Q: The target is a histidine kinase from Methylobacteriaceae, possibly a single domain of it. Its sequence is: MIWVTDHKGNCTYLSPEWYDLTGQKLDEALGAGWTEAIHPDDRVAIVDGFAQACARQVEFMLRYRLRRGDGSYIWILDAASPSFTPLTHEFVGFLGLISRYKDDEAQDLTAKAEIGTFRPGRAQGEFAPRNKLDIAADYLIAARAVTVEYGDEVAAAIDNALYALAQALRRDRSEKGSADTHH

The starting design, a 65-residue minibinder, is: MIYFFERDGRVVIQYEEDGLTYEMEFSEEETRIFLEGGEEAPVLFNRILFKFFDAAERFVAEQRQ

Structure prediction before any mutation:
């Protein structure tokens, strides 16, 4: 599951799998609303760790219980890297990826926040959105960051574009995979 | 979905989609750094995870042919 924040740590995009898994609505999860799906006992530690990572603008890993739409909990590992503008190296937010613990690994887990080393200007080169749609996503994230203070209409338009772009990225990867052979 | 587990003393990350599975195993050193935790672990894990996710999605797309 992919997710994105602005430079203040407000969630601006969550992939469709998040909504399918948690049962949250779009308006419910964005901003800080995603934290409502965190198990109450884990929430303080995870929110504090996330705030620390935002302040330091560094990689992080958060391990916590995520509430599903049916009220059950799963253990997830929520990892993210800071994003910076290509030219000015300004912090624009996080690009994150959620993985799930296998159920047999979950028996003695505890909530944990691990915050990376402070390294201002660290490149995101190891994670490289290299096709045209991935590059477009980076520009939309940057544009959202610089326009957030000019009103909700601009932000909403960019969020709609990010949503559509995420769906196009999934479709493009499927079409590219089918281009060589068709079964 | 990306799954995380340990197998035979190594960290494994596994991508599953539509009955297809793509996985990688961390090296012994990568496993040690991850399990010890601290400031190196998030940097290492994020580097590995995002490269893995890109490779796993490409693998699944290619196999659907």
């Amino acid at each position: 599951m992919i997710w994105v924040t602005d430079h203040k740590g407000n969630c601006t995009y969550l992939s469709p799998e998040w909504y399918d898994l948690t049962g949250q609505k779009l308006d419910e999860a964005l901003g800080a609303g995603w934290t409502e799906a965190i198990h109450p006992d884990d929430r303080v530690a995870i929110v504090d760790g996330f705030a620390q990572a935002c302040a330091r603008q560094v990689e992080f890993m958060l391990r916590y219980r995520l509430r599903r739409g049916d009220g059950s909990y799963i253990w997830i590992l929520d990892a993210a890297s800071p994003s910076f503008t290509p030219l000015t190296h300004e912090f624009v937010g996080f690009l994150g990826l959620i993985s799930r613990y296998k159920d047999d690994e979950a028996q003695d887990l505890t909530a944990k926040a691990e915050i990376g080393t402070f390294r201002p200007g660290r490149a995101q080169g190891e994670f490289a959105p290299r096709n045209k749609l991935d590059i477009a996503a980076d520009y939309l994230i940057a544009a959202r960051a610089v326009t957030v203070e000019y009103g909700d209409e601009v932000a909403a338009a960019i969020d709609n574009a990010l949503y559509a772009l995420a769906q196009a990225l999934r479709r493009d990867r499927s079409e590219k995979g089918s281009a060589d052979t068709h079964h | 979905m990306i799954y995380f587990f340990e197998r035979d003393g190594r960290v494994v990350i596994q991508y599953e989609e539509d009955g297809l599975t793509y996985e990688m195993e961390f090296s012994e050193e990568e496993t040690r750094i991850f399990l010890e935790g601290g400031e190196e672990a998030p940097v290492l894990f994020n580097r590995i995870l995002f490269k893995f996710f890109d490779a796993a999605e490409r693998f699944v797309a290619e196999q659907r042919q």

Where does it sit?

A: Against the target's beta strands. The binder's first strand pairs with one of them, and its second helix lies across neighboring side chains. All structures and binding effects here are predicted by computer, not measured. Each variant is compared with the template, the best design so far.

Q: What do F4I, L49P and E57K do?

A: They bring a large predicted loss. In the template, F4 on the first strand touches target L77 and Y101, while L49 on the second helix meets target L97. The variant has no reliable pose. Proline may disrupt that helix, though the substitutions are not tested separately.

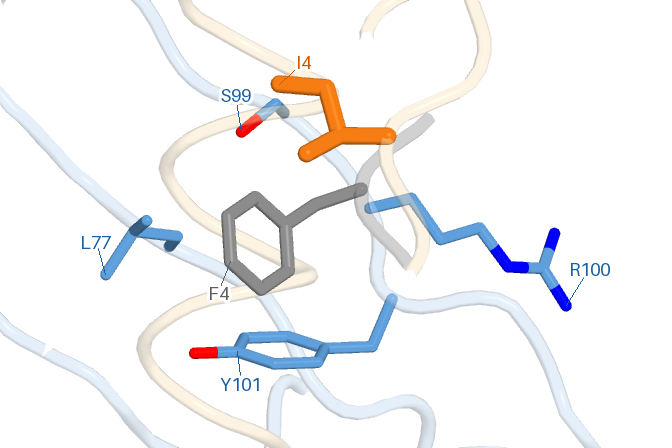
F4I overlaid on the template's pose near target L77 and Y101, with the old side chain gray, the new one orange and target residues blue. Here and below, any dashes link polar atoms that lie close in one sampled model; the discussion ignores those that don't recur across predictions.

Q: And F4D, A41I and E62H?

A: That variant ranks far worse and cannot be placed with confidence. A41 only grazes the target and E62 has no lasting contact, so a plausible cause is aspartate bringing a charge beside the target's hydrophobic L77.

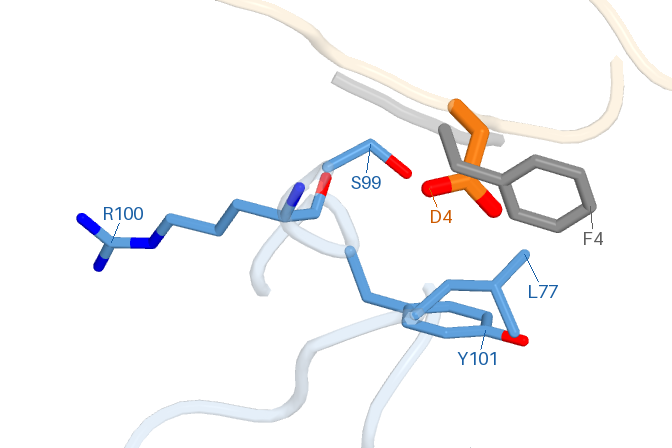
F4D on the template's pose, near target L77 and Y101.

Q: What about I2Y, E17D and P42S?

A: The predicted effect is strongly negative. Binder I2 pairs its backbone with target R100, and P42 nestles between target segments E59 to M61 and E114 to G116. Serine may fill that space poorly, but no dependable pose is available to confirm it.

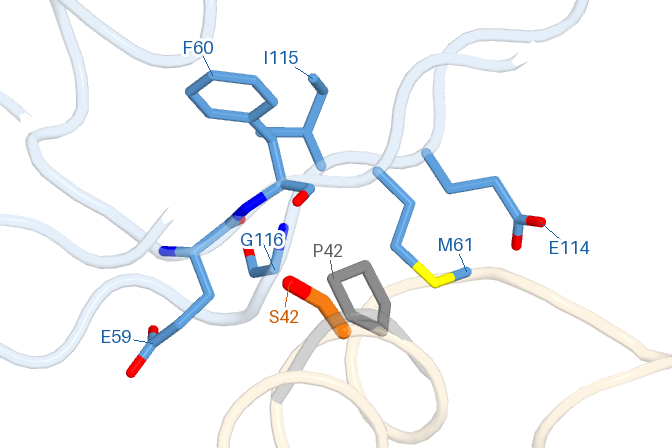
P42S on the template's pose, amid target E59 to M61 and E114 to G116.

Q: How do V43M, F50I and E62R fare?

A: They are expected to hurt badly, leaving the binder's position uncertain. V43 normally leans on target E59, and F50 covers target L95, G96 and L97. Isoleucine probably cannot span that patch as a ring does.

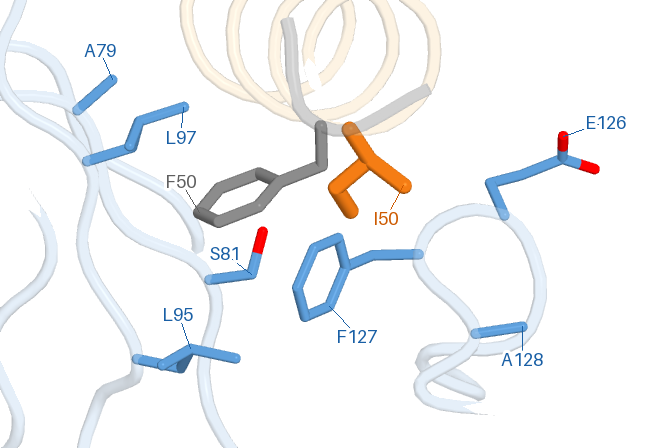
F50I on the template's pose, near target L95 and L97.

Q: E39V with F53H?

A: A large predicted loss, with no trustworthy pose. The binder's loop residue E39 rests against target G116 and T117, and F53 against target I2 and L97. The more polar histidine may suit those greasy side chains poorly.

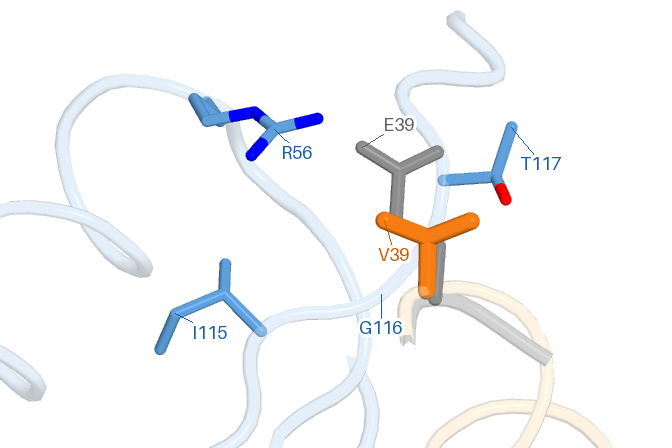
E39V on the template's pose, beside target G116 and T117.

Q: What happens with F4W, V43T and L49F?

A: The variant ranks worse. W4 and F49 keep their predecessors' partners, and T43 gains a hydrogen bond to target E59. However, the binder shifts, and its N46 loses a hydrogen bond to the target's F60 backbone and its packing against A79 and A80. The added bulk may be what displaces it.

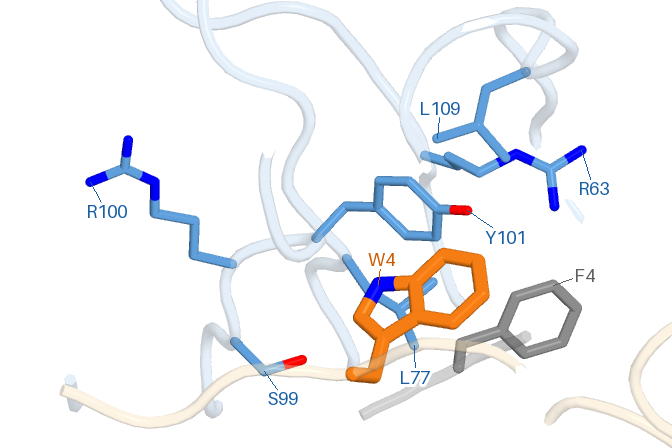
F4W beside target L77 and Y101.

Q: And F4D, E39N and R64M?

A: The predicted effect is sharply negative, and no clear pose emerges. R64 has no stable target partner, so suspicion falls on the altered loop or, again, on aspartate replacing a ring next to target L77.

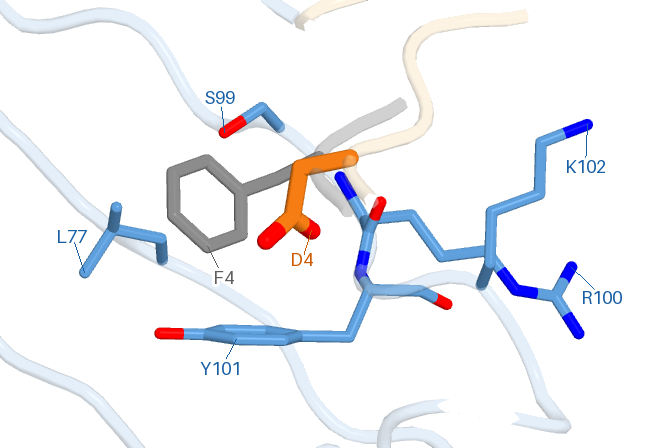
F4D on the template's pose, near target L77, Y101 and K102.

Q: What comes of the charge swaps E39R and R47E?

A: A large predicted loss. R47 lies near the target's similarly charged R119, so glutamate might seem a better match, but arginine at binder position 39 could introduce a repulsion of its own. Without a credible pose, the cause stays open.

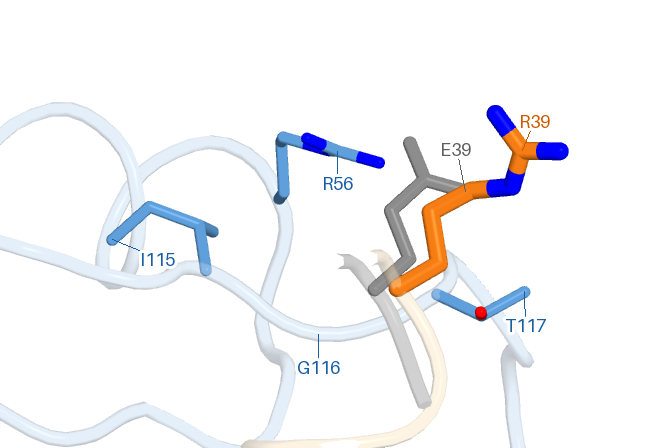
E39R on the template's pose, near target R56, G116 and T117.

Q: How about F45L and R64N?

A: They are expected to hurt. L45 still reaches target M61, L77 and A79, and position 64 still has no steady contact, but the pose moves. Leucine presumably fills this hydrophobic patch less completely than phenylalanine.

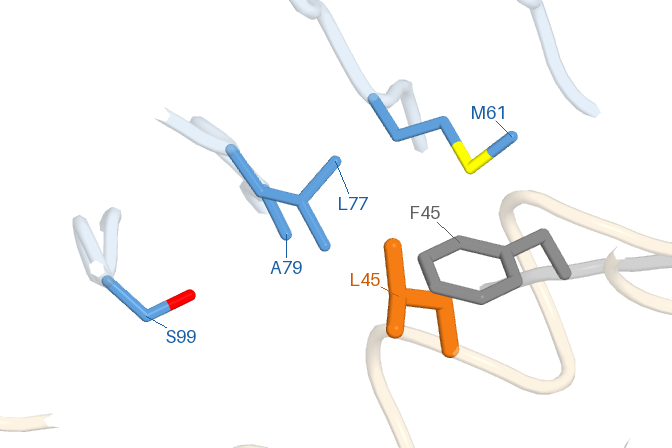
F45L among target M61, L77 and A79.

Q: What do Q14E, F50W and D54R do?

A: They give a predicted gain, and all three enter the template. E14 turns a hydrogen bond with target K102 into a salt bridge. W50 keeps target L95 and L97 and trades G96 for the target's I2. R54 forms a salt bridge with target D134, where aspartate had no steady partner. The binder shifts, costing N46 its contacts with target E59 and S81. Better charge pairing and a broader ring may both contribute, but the credit cannot be divided.

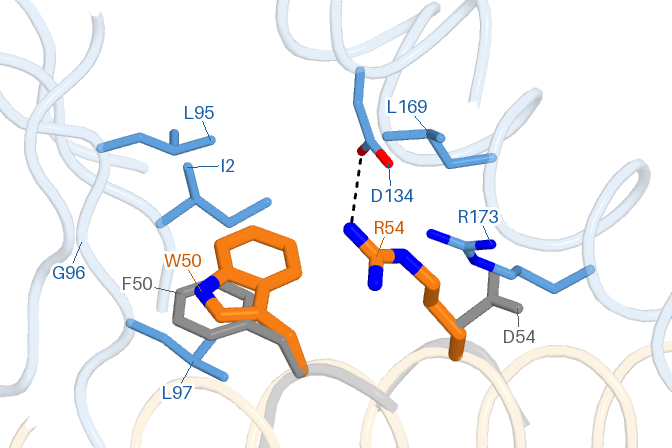
F50W and D54R near target I2, L95, L97 and D134, with the old binder overlaid on the new pose.

Q: From there, M1R, W50L and R58A?

A: This ranks far worse and has no convincing pose. Binder M1 touches the target's M1 and R100, so arginine there could meet a like charge. W50L also removes the ring from target I2, L95 and L97, echoing F50I.

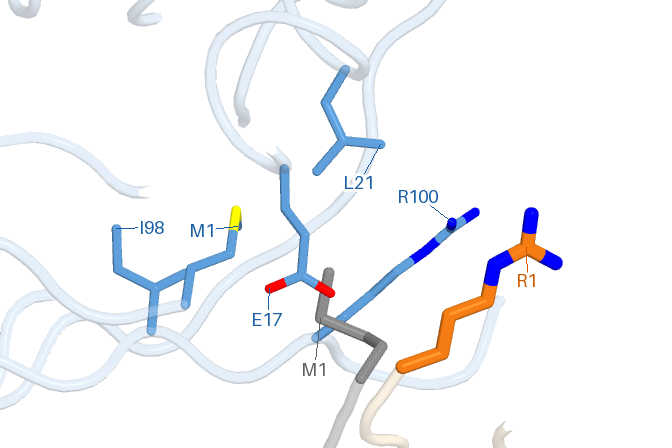
M1R on the template's pose, near target M1 and R100.

Q: E39D with N46S?

A: The predicted loss is large, even though D39 gains a hydrogen bond to target T117 and a salt bridge with R119. N46 hydrogen-bonds to the backbone of target F60 and A80, whereas the shorter serine bonds only to target S81. Losing that link between strands probably outweighs the loop's new contacts.

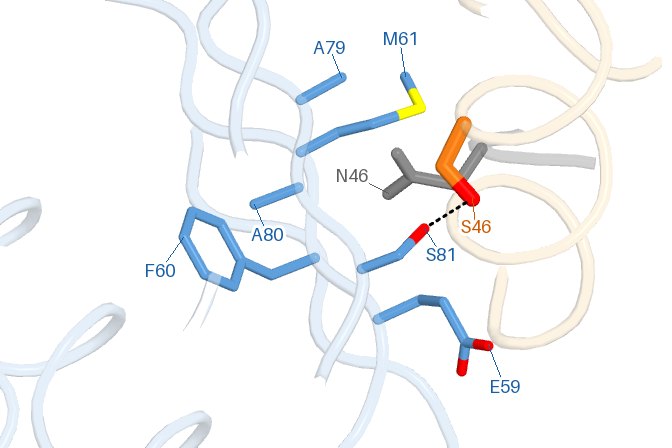
N46S among target F60, A80 and S81.

Q: What about F4I and R58H?

A: The predicted effect is positive, and both join the template. I4 keeps the backbone hydrogen bonds to target R100 and K102 and still touches Y101, but leaves L77 and S99. H58, like the arginine, only brushes the target. The pose adjusts, bringing P42 against target M61. These contacts do not clearly explain the gain, but it suggests that F4I was not the main problem when combined with L49P and E57K.

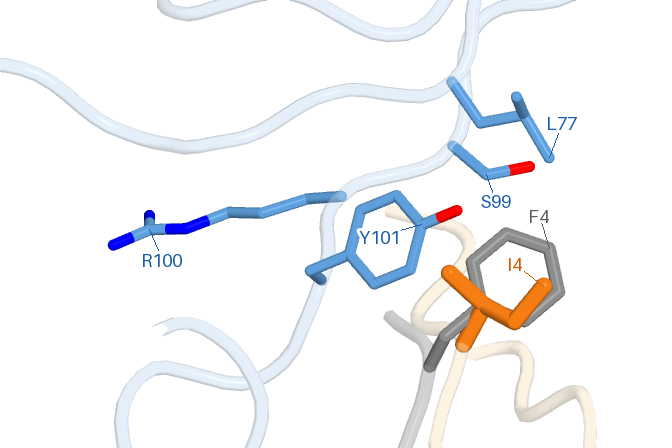
F4I beside target L77, S99, R100 and Y101.

Q: And G37R, E39K and E62R?

A: They are expected to hurt greatly, and the binder finds no reliable placement. G37 skims target K112 and E114, while E39 touches target T117. The loop may need glycine's flexibility or tolerate positive charge poorly.

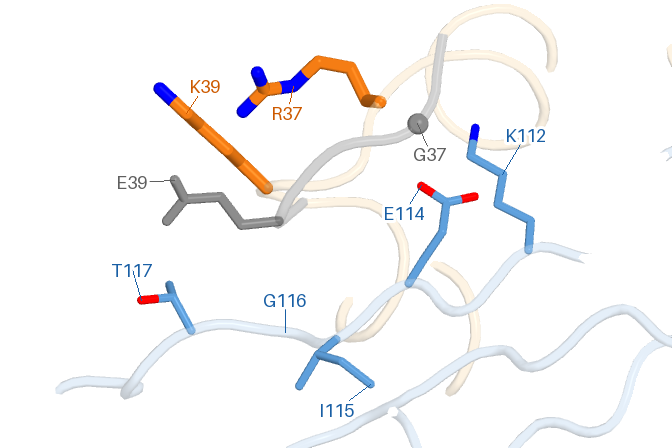
G37R and E39K on the template's pose, near target K112, E114 and T117.

Q: How do I2E and E39I fare?

A: They rank far worse, with the pose unresolved. Binder I2 lies against target S99 within the paired strand, and glutamate is less inclined to form strands. Isoleucine also removes the loop's charge beside target T117. Either could be responsible.

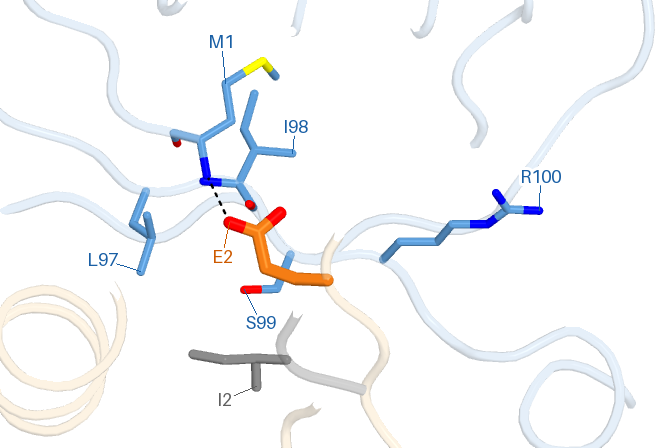
I2E near target S99 and R100.

Q: What about E17Y, P42N and R54T?

A: A large predicted loss. N42 makes hydrogen bonds to the backbone of target E59, F60, M61 and E114, and the shifted binder gains contacts through its M1 and N46. Yet position 42 lets go of target I115 and G116, and T54 loses the salt bridge with target D134. Binder Y17 has no steady contact. The new hydrogen bonds apparently cannot make up for the lost fit and charge pairing.

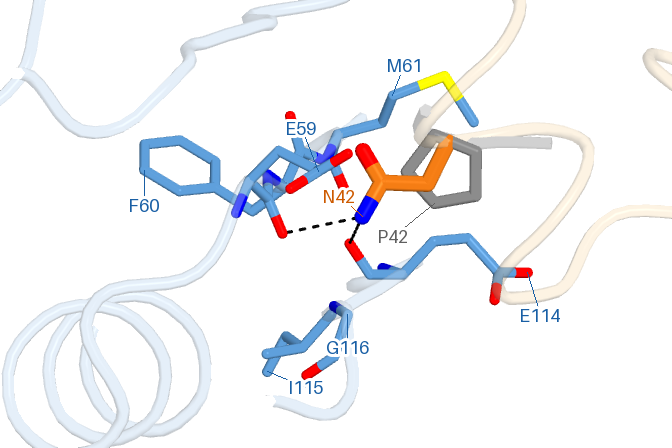
P42N amid target E59 to M61 and E114 to G116, with the old binder overlaid on the new pose.

Q: Which design ranks best overall?

A: The one carrying F4I, Q14E, F50W, D54R and R58H. It ranks far better than the start, and its interface is confidently predicted. Its sequence is: MIYIFERDGRVVIEYEEDGLTYEMEFSEEETRIFLEGGEEAPVLFNRILWKFFRAAEHFVAEQRQ

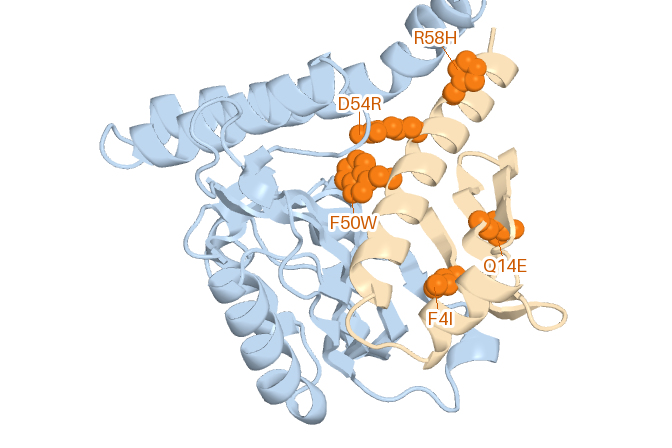
The whole final complex, with the target pale blue, the binder pale orange and side chains that differ from the start as orange spheres.

Q: So what does this target want from a binder?

A: The predictions favor a first strand that pairs with target R100 and K102, with hydrophobic residues such as isoleucine at binder positions 2 and 4. They also favor hydrophobic cover for the target's strands: F34 and F45 over target M61 and L77, and L49, W50 and F53 around target L97, with rings preferred at 45 and 50. A compact proline suits position 42, and asparagine at 46 reaches the backbone of target F60 and A80. Negative charge at 14 and positive charge at 54 complement target K102 and D134.

They disfavor acidic residues at binder positions 2 and 4, proline at 49, extra bulk at 4 and 49 together, and smaller side chains at 45, 46 and 50. Every variant replacing E39 also ranks far worse. Because substitutions always come in groups, each of these preferences is an inference, but together they favor preserving the packing and N46's backbone bonds over trading them for new polar contacts.